Editing a minibinder against the epsilon subunit of DNA polymerase III

The starting design was a 67-residue minibinder that laid four strands, a helix and their connecting loops against a loop-rich face of its target, the epsilon subunit of DNA polymerase III from Microvirga. All structures and binding outcomes described here were computed, and none was measured.

The target, possibly a single domain of the subunit: MRLTFRGFDVLFVDVEASGLSSASFPIEIGWVLDDEAEPESFLIRPHATWHFDTGWSTQSAAIHGIRPAMLDADGLSVEEACTRLDAATSGRLVVSDAPQHDDWWLGRLYAAAGRRKSWPVGDVERLYGGLAQEAELNPQEAARLLTLVEQIYPHPHRAGPDALRLAKAARVLSDPAFREQIHGQ

The starting design: MEEYDEEGNRLVAKGKKNGYVLKAAKTDDGEIYLYLYPEDDPDSEFVEPLNMSEEDAKKYVRRLGRR

Predicted starting complex, target first:
Amino acid sequence: MRLTFRGFDVLFVDVEASGLSSASFPIEIGWVLDDEAEPESFLIRPHATWHFDTGWSTQSAAIHGIRPAMLDADGLSVEEACTRLDAATSGRLVVSDAPQHDDWWLGRLYAAAGRRKSWPVGDVERLYGGLAQEAELNPQEAARLLTLVEQIYPHPHRAGPDALRLAKAARVLSDPAFREQIHGQ
Amino acid sequence: MEEYDEEGNRLVAKGKKNGYVLKAAKTDDGEIYLYLYPEDDPDSEFVEPLNMSEEDAKKYVRRLGRR
């Protein structure tokens, strides 16, 4: 289902990074517009201005499982990545579960490409609140539904599937038929 | 010529779509916020900080809605 809030398209985004330090850089981006379609995702080839010695965390790599060789072999250039993101986000509300961190890593991506990022990353929790209010769910009902989605959909720390979890949570708050489907699982 | 909304915030951009008002406005703290509310129920608002320049906020609002 193509997810909307008050008649506006919503794009769910997730960013995987090389680490958590100030030297970290984005390594994978994923996003979802339709929760029943395959998530969009891609790796990012490290830009020459990014420094592996200070930016790459082996602890983070143990979590996401992305190796440097994968980035070199399969990653998009920073310019190709920004082109795809600009096209995907145009005219849409964009949300993530870590908007400050994701916006910072996306800022690094756009700076490396020499481009301006002209779209904001909003907090998905505010969206969930708005959806629950429109569905006339009280806070306890909404929290129970969100917990159920977390139990059903995996969190593999990869950008595509992680973005899909955010979209499924929005779907469960907005679609009574979907609630019936996941209760039968 | 600066325009202000009903709450006294400086209006950066305003649009309308499907019975909803989409507005970017600058508050006293200098931050720009996105407001999204039904035309017939303005108290039911969704608010999100934009963390962007006024120029970018105008472009963003125009892309989201119609003028």

On one side, the binder's Lys17, Tyr20, Leu22, Leu36 and Phe46 gathered around a target loop bearing Phe5, Arg6 and Phe8. On the other, its Leu50, Met52 and Tyr60 met the target's Pro120, while its Asp56 formed a salt bridge with the target's Arg116. This design served as the first running best.

The first mutant changed leucine 36 to aspartate in the binder's third strand, an edit predicted to strongly disfavor binding. Leu36 had rested against the target's Phe5, Arg6 and Phe8, with a backbone hydrogen bond to Arg6. With aspartate there, the binder could not be placed reliably. A short, charged side chain probably paid too much to shed its water beside those aromatic rings.

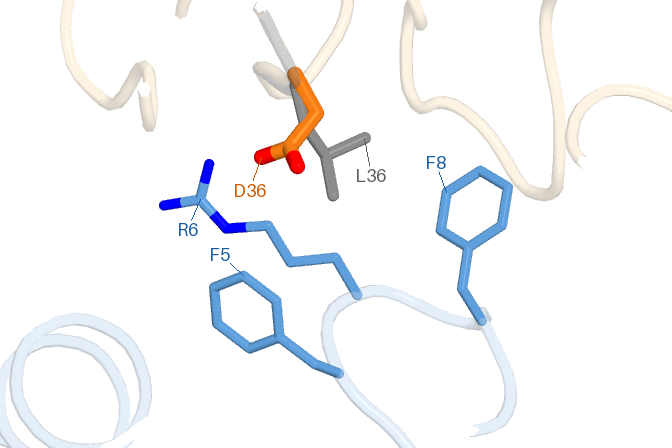
Leucine 36 to aspartate, overlaid on the earlier design's pose, with the old side chain in gray, the new one in orange and the target's Phe5, Arg6 and Phe8 in blue. These views use one predicted model apiece and draw its polar contacts as dashes; some don't hold up in repeat predictions, and the text doesn't count them.

The mutant combining tyrosine 20 to glutamine in the second strand with tyrosine 60 to tryptophan in the helix showed essentially unchanged predicted binding. Gln20 kept the contact with the target's Arg6 and added Phe8. Trp60 gave up a hydrogen bond to the backbone of the target's Arg92 but spread across Leu93, Trp119 and Pro120. The binder's Arg63 also lost its hydrogen bond to the target's Ser118. Extra packing may have offset the lost bonds, and neither edit was kept.

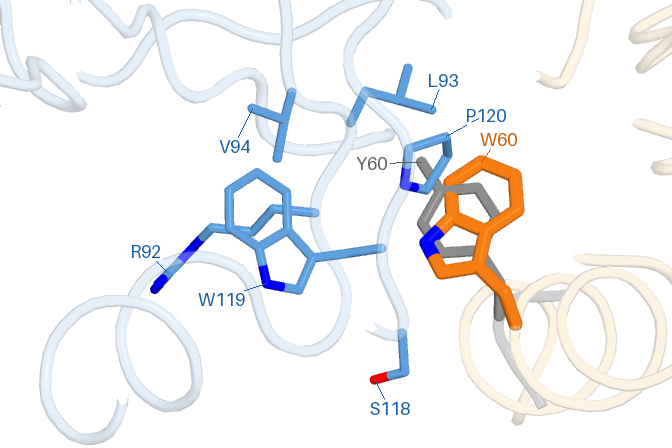
Tyrosine 60 to tryptophan, with the target's Arg92, Leu93, Trp119 and Pro120.

The binder bearing serine 44 to aspartate was predicted to stick about as well as the running best. This loop residue kept its backbone hydrogen bond to the target's Arg6, turned its side-chain bond with that arginine into a salt bridge, and gained a hydrogen bond to the target's Gln133. Charged groups are already well satisfied by water, which may explain why the new partners brought no clear gain. Serine stayed.

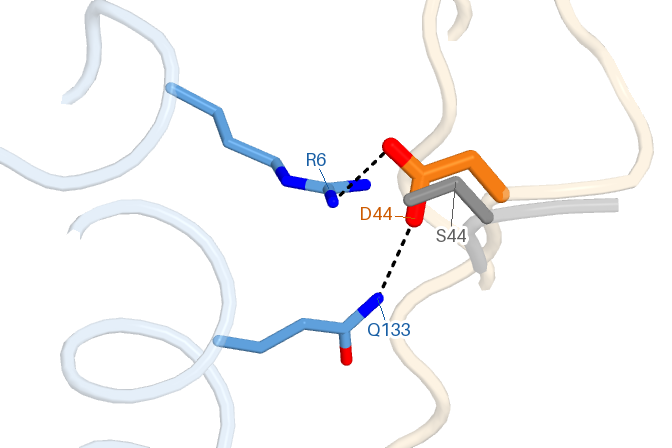
Serine 44 to aspartate, with the target's Arg6 and Gln133.

With lysine 17 to serine in the first strand and arginine 63 to leucine in the helix, the computed affinity fell sharply. Lys17 had lain against the target's Phe8, and Arg63 had hydrogen-bonded to the target's Ser118. The mutant had no dependable bound arrangement. Serine lacks the long hydrocarbon stem with which lysine can cover a ring, a plausible cost, but the effects of the two edits could not be separated.

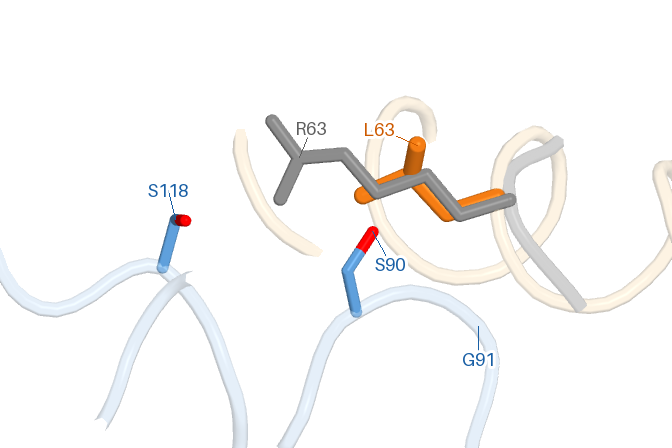
Arginine 63 to leucine, with the target's Ser90, Gly91 and Ser118.

If phenylalanine 46 to glutamate was introduced, binding was expected to weaken greatly. From the fourth strand, Phe46 had touched both Phe5 and Arg126 of the target, and without it the binder's position became uncertain. An aromatic ring suits both another ring and the flat end of an arginine. Glutamate offered the arginine an opposite charge, but that apparently could not replace the packing.

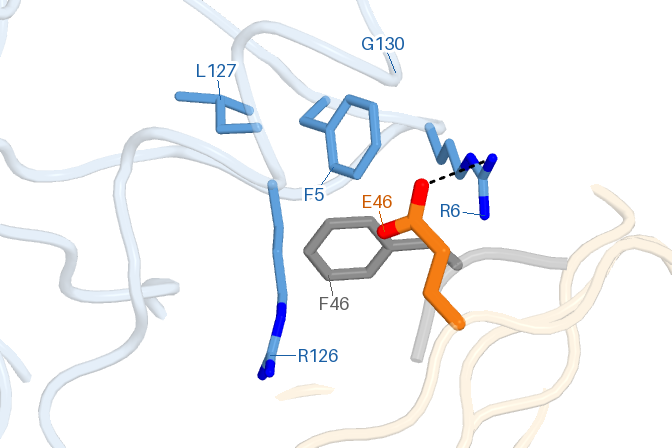
Phenylalanine 46 to glutamate, with the target's Phe5, Arg126 and Leu127.

As for asparagine 18 to threonine together with leucine 34 to isoleucine, the binder ended up with far worse predicted binding. Asn18, in a loop, had only grazed the target's Gly7, and Leu34, in the third strand, had just reached the target's Leu93. No convincing complex emerged for the mutant. Such light contacts did not explain so large a loss, and neither edit was tried alone.

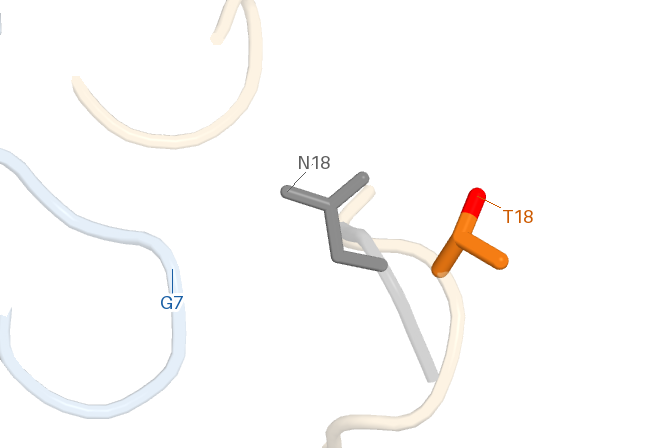
Asparagine 18 to threonine, with the target's Gly7.

Changing arginine 66 to asparagine at the end of the helix favored binding in the prediction. Neither side chain made a lasting contact with the target. Elsewhere, the binder's Lys59 now sat near the target's Arg116, a meeting of positive charges that would not normally help. The contacts left the gain unexplained, but this mutant replaced the starting design as the running best.

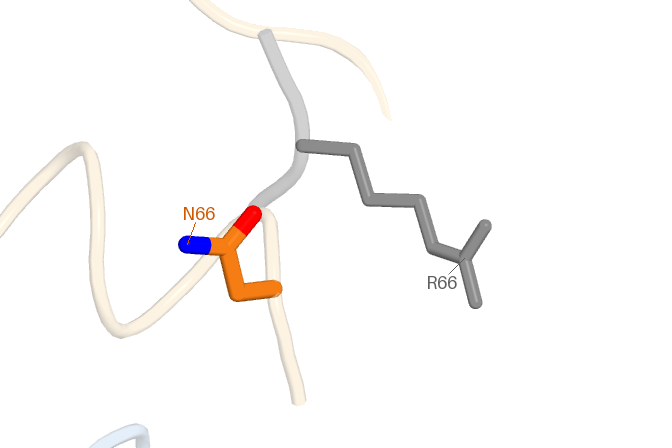
Arginine 66 to asparagine, with the old binder overlaid on the new pose and no target residue near enough to draw.

The mutant pairing tyrosine 37 to glutamate with proline 49 to glutamate showed greatly reduced predicted binding. Tyr37, in the third strand, had brushed the target's Arg6, while Pro49, in the fourth, had leaned on the target's Arg126. Once both rings gave way to flexible acids, no trustworthy placement was found. Lost packing or a disturbed sheet could have been responsible, and this pair alone could not show which edit mattered.

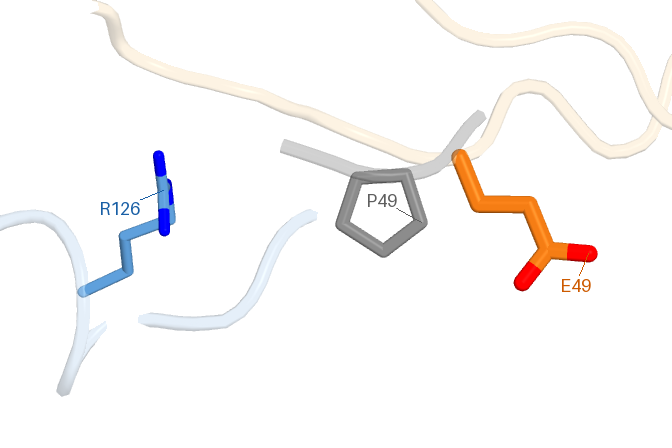
Proline 49 to glutamate, with the target's Arg126.

The binder bearing leucine 36 to isoleucine was predicted to stick better than the running best. Ile36 preserved the backbone hydrogen bond to the target's Arg6 and the packing against Arg6 and Phe8, while trading Phe5 for Leu93. Isoleucine branches close to the backbone, which suits a strand, and unlike the aspartate tried earlier it kept the site hydrophobic. It probably fitted this greasy patch more comfortably, and it was carried forward with Asn66.

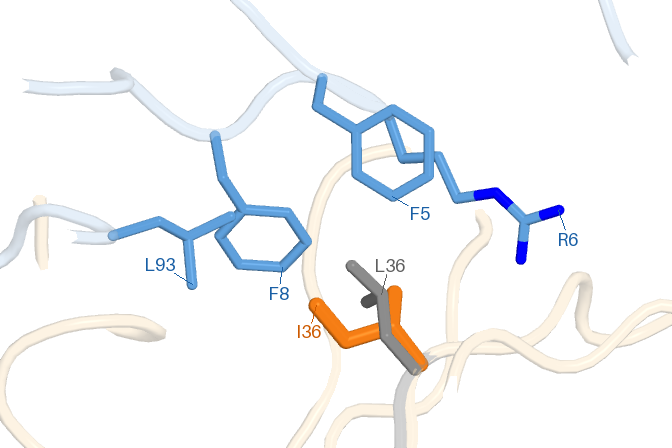
Leucine 36 to isoleucine, with the target's Phe5, Arg6, Phe8 and Leu93.

With tyrosine 20 to tryptophan, the modelled affinity fell. Trp20 still lay against the target's Arg6 and added a hydrogen bond to its backbone, but the binder's Asn18 lost the hydrogen bond it had by then formed to the backbone of the target's Gly7. Since the smaller glutamine had been tolerated in a double mutant, the bulkier ring may have nudged the neighboring loop out of place. Tyrosine stayed.

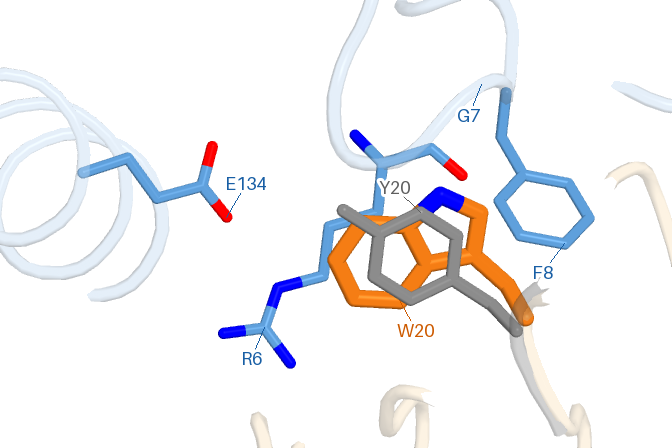
Tyrosine 20 to tryptophan, with the target's Arg6, Gly7, Phe8 and Glu134.

If arginine 63 to serine was introduced into the helix, binding was expected to stay about the same. The hydrogen bond to the target's Ser118 disappeared, leaving only a glancing contact with the target's Gly91. The edit was not kept, but it suggested that the bond was dispensable. The earlier loss with Ser17 and Leu63 therefore probably had some other cause.

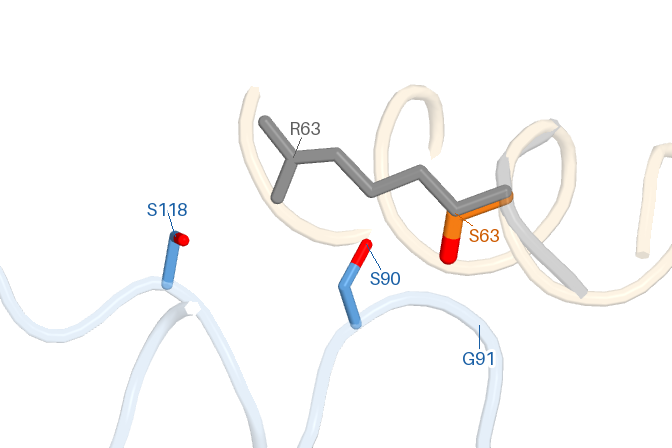
Arginine 63 to serine, with the target's Ser90, Gly91 and Ser118.

As for proline 49 to glutamate on its own, the binder ended up binding far worse in the prediction. Where proline had pressed against the target's Arg126, glutamate found no stable partner despite its complementary charge. The binder's Glu48 shifted its hydrogen bond from the backbone of the target's Gly122 to that of Asp123, and the binder's Arg67 came away from the target's Arg92. Proline's rigid ring likely helped shape this stretch, and its removal could have been enough to sink the earlier double mutant.

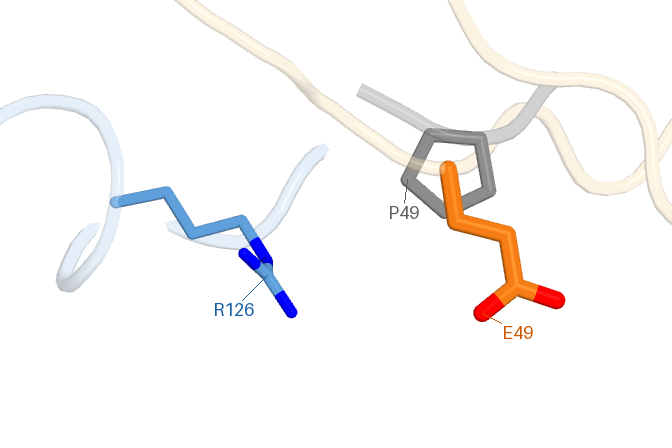
Proline 49 to glutamate, beside the target's Arg126.

Serine 44 to aspartate, this time with glycine 65 to valine in the helix, was computed to favor binding. Asp44 again held its backbone bond to the target's Arg6 and added the salt bridge with Arg6 and the hydrogen bond to Gln133. The binder's Arg63 gained a bond to the backbone of the target's Ser118, while position 65 had no persistent target contact before or after. Asp44 alone had been neutral in the starting design, so valine, the combination or the intervening edits may have made the difference. Both edits joined the running best.

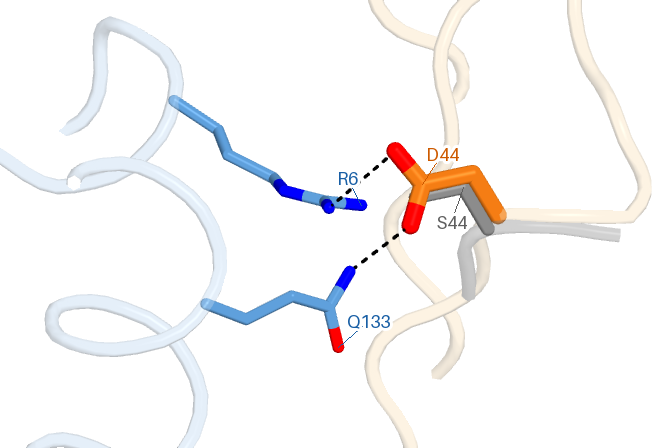
Serine 44 to aspartate, beside the target's Arg6 and Gln133.

The mutant with glutamate 48 to methionine in the fourth strand and arginine 63 to lysine showed little change in predicted binding. Glu48 had touched the target's Gly122 and, in this running best, bonded to the backbone of Asp123. Methionine gave up that bond but lay across both Pro120 and Gly122 of the target. Lys63 lost the bond to the target's Ser118 and only skimmed Ser90 and Gly91, and the binder's Pro49 slipped off the target's Arg126. New hydrophobic contact may have balanced these losses. Neither edit was kept.

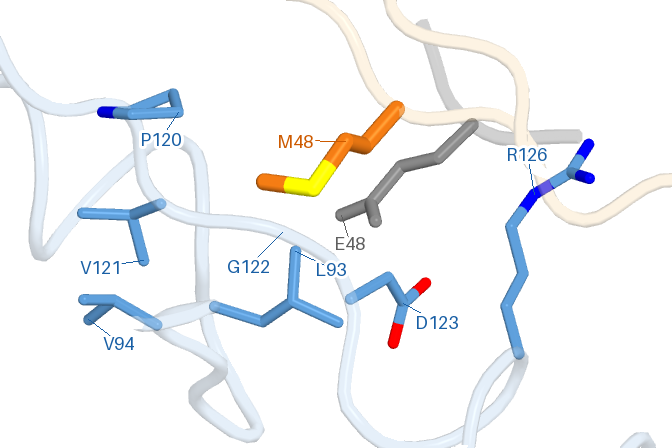
Glutamate 48 to methionine, with the target's Pro120, Gly122, Asp123 and Arg126.

The binder bearing leucine 22 to alanine in the second strand and methionine 52 to isoleucine in a loop was predicted to stick better than the running best. Both positions kept their target partners, Phe8 for Ala22 and Trp119 and Pro120 for Ile52. The binder's Asn51 gained a hydrogen bond to the target's Asp103, while its Arg63 lost the one to the target's Ser118 backbone. More compact side chains may have let the surfaces settle together, though neither edit could be credited alone. Both were carried forward.

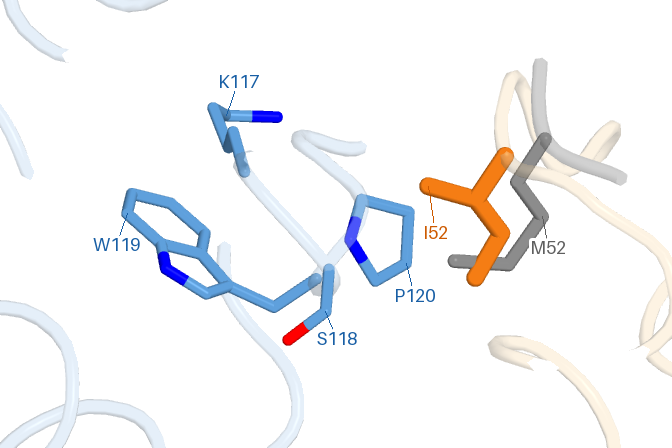
Methionine 52 to isoleucine, with the target's Trp119 and Pro120.

With glutamate 48 to lysine, the predicted affinity fell. Glu48 had been resting on the target's Gly122 and bonding to its backbone, whereas lysine made only faint contact with the target's Val94, Gly122 and Arg126. A new backbone hydrogen bond from the binder's Val47 to the target's Arg126 did not compensate. Because methionine had been tolerated here in a double mutant, the likely trouble was poor packing and a positive charge near that arginine, more than the missing acid. The edit was dropped.

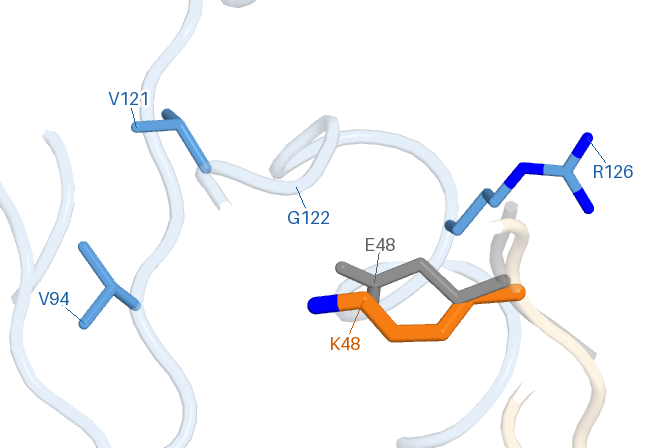
Glutamate 48 to lysine, with the target's Val94, Val121, Gly122 and Arg126.

The best design overall carried leucine 22 to alanine, leucine 36 to isoleucine, serine 44 to aspartate, methionine 52 to isoleucine, glycine 65 to valine and arginine 66 to asparagine. It was predicted to bind far better than the starting design, and its interface was modelled with confidence.

The final design: MEEYDEEGNRLVAKGKKNGYVAKAAKTDDGEIYLYIYPEDDPDDEFVEPLNISEEDAKKYVRRLVNR

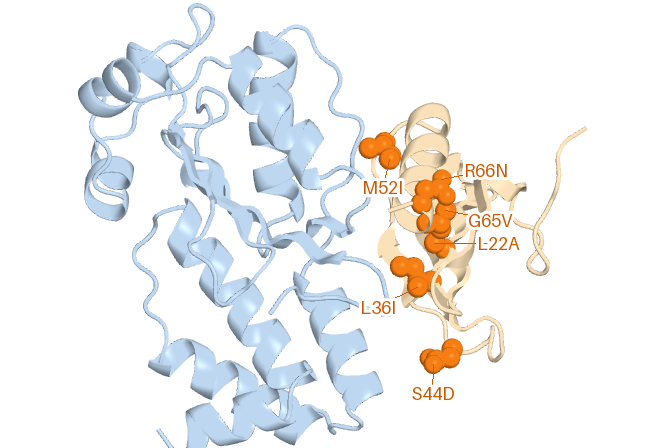
The whole final complex, with the target in pale blue, the binder in pale orange and the side chains that differ from the start as orange spheres.

Against this target, the predictions favored nonpolar cover for the loop bearing Phe5, Arg6 and Phe8. On the binder, that meant a hydrophobic residue at 36, with isoleucine ahead of leucine, and an aromatic ring at 46, supported by Lys17, Tyr20, Ala22 and Leu64. Backbone hydrogen bonds from positions 36 and 44 held the target's Arg6, and either serine or aspartate suited 44. A second nonpolar group, the binder's Leu50, Ile52 and Tyr60, surrounded the target's Pro120. Nearby, the binder fared best with proline at 49 and with a side chain at 48 able to lie against the target's Gly122, while position 63 tolerated other polar residues.

The predictions disfavored acids at binder positions 36, 46 and 49, lysine at 48 and tryptophan at 20, along with the paired edits giving Ser17 with Leu63 and Thr18 with Ile34. Although this face of the target is rich in arginines, they favored meeting that charge from already polar positions, such as the binder's 44 and 56, and keeping the hydrophobic contacts intact.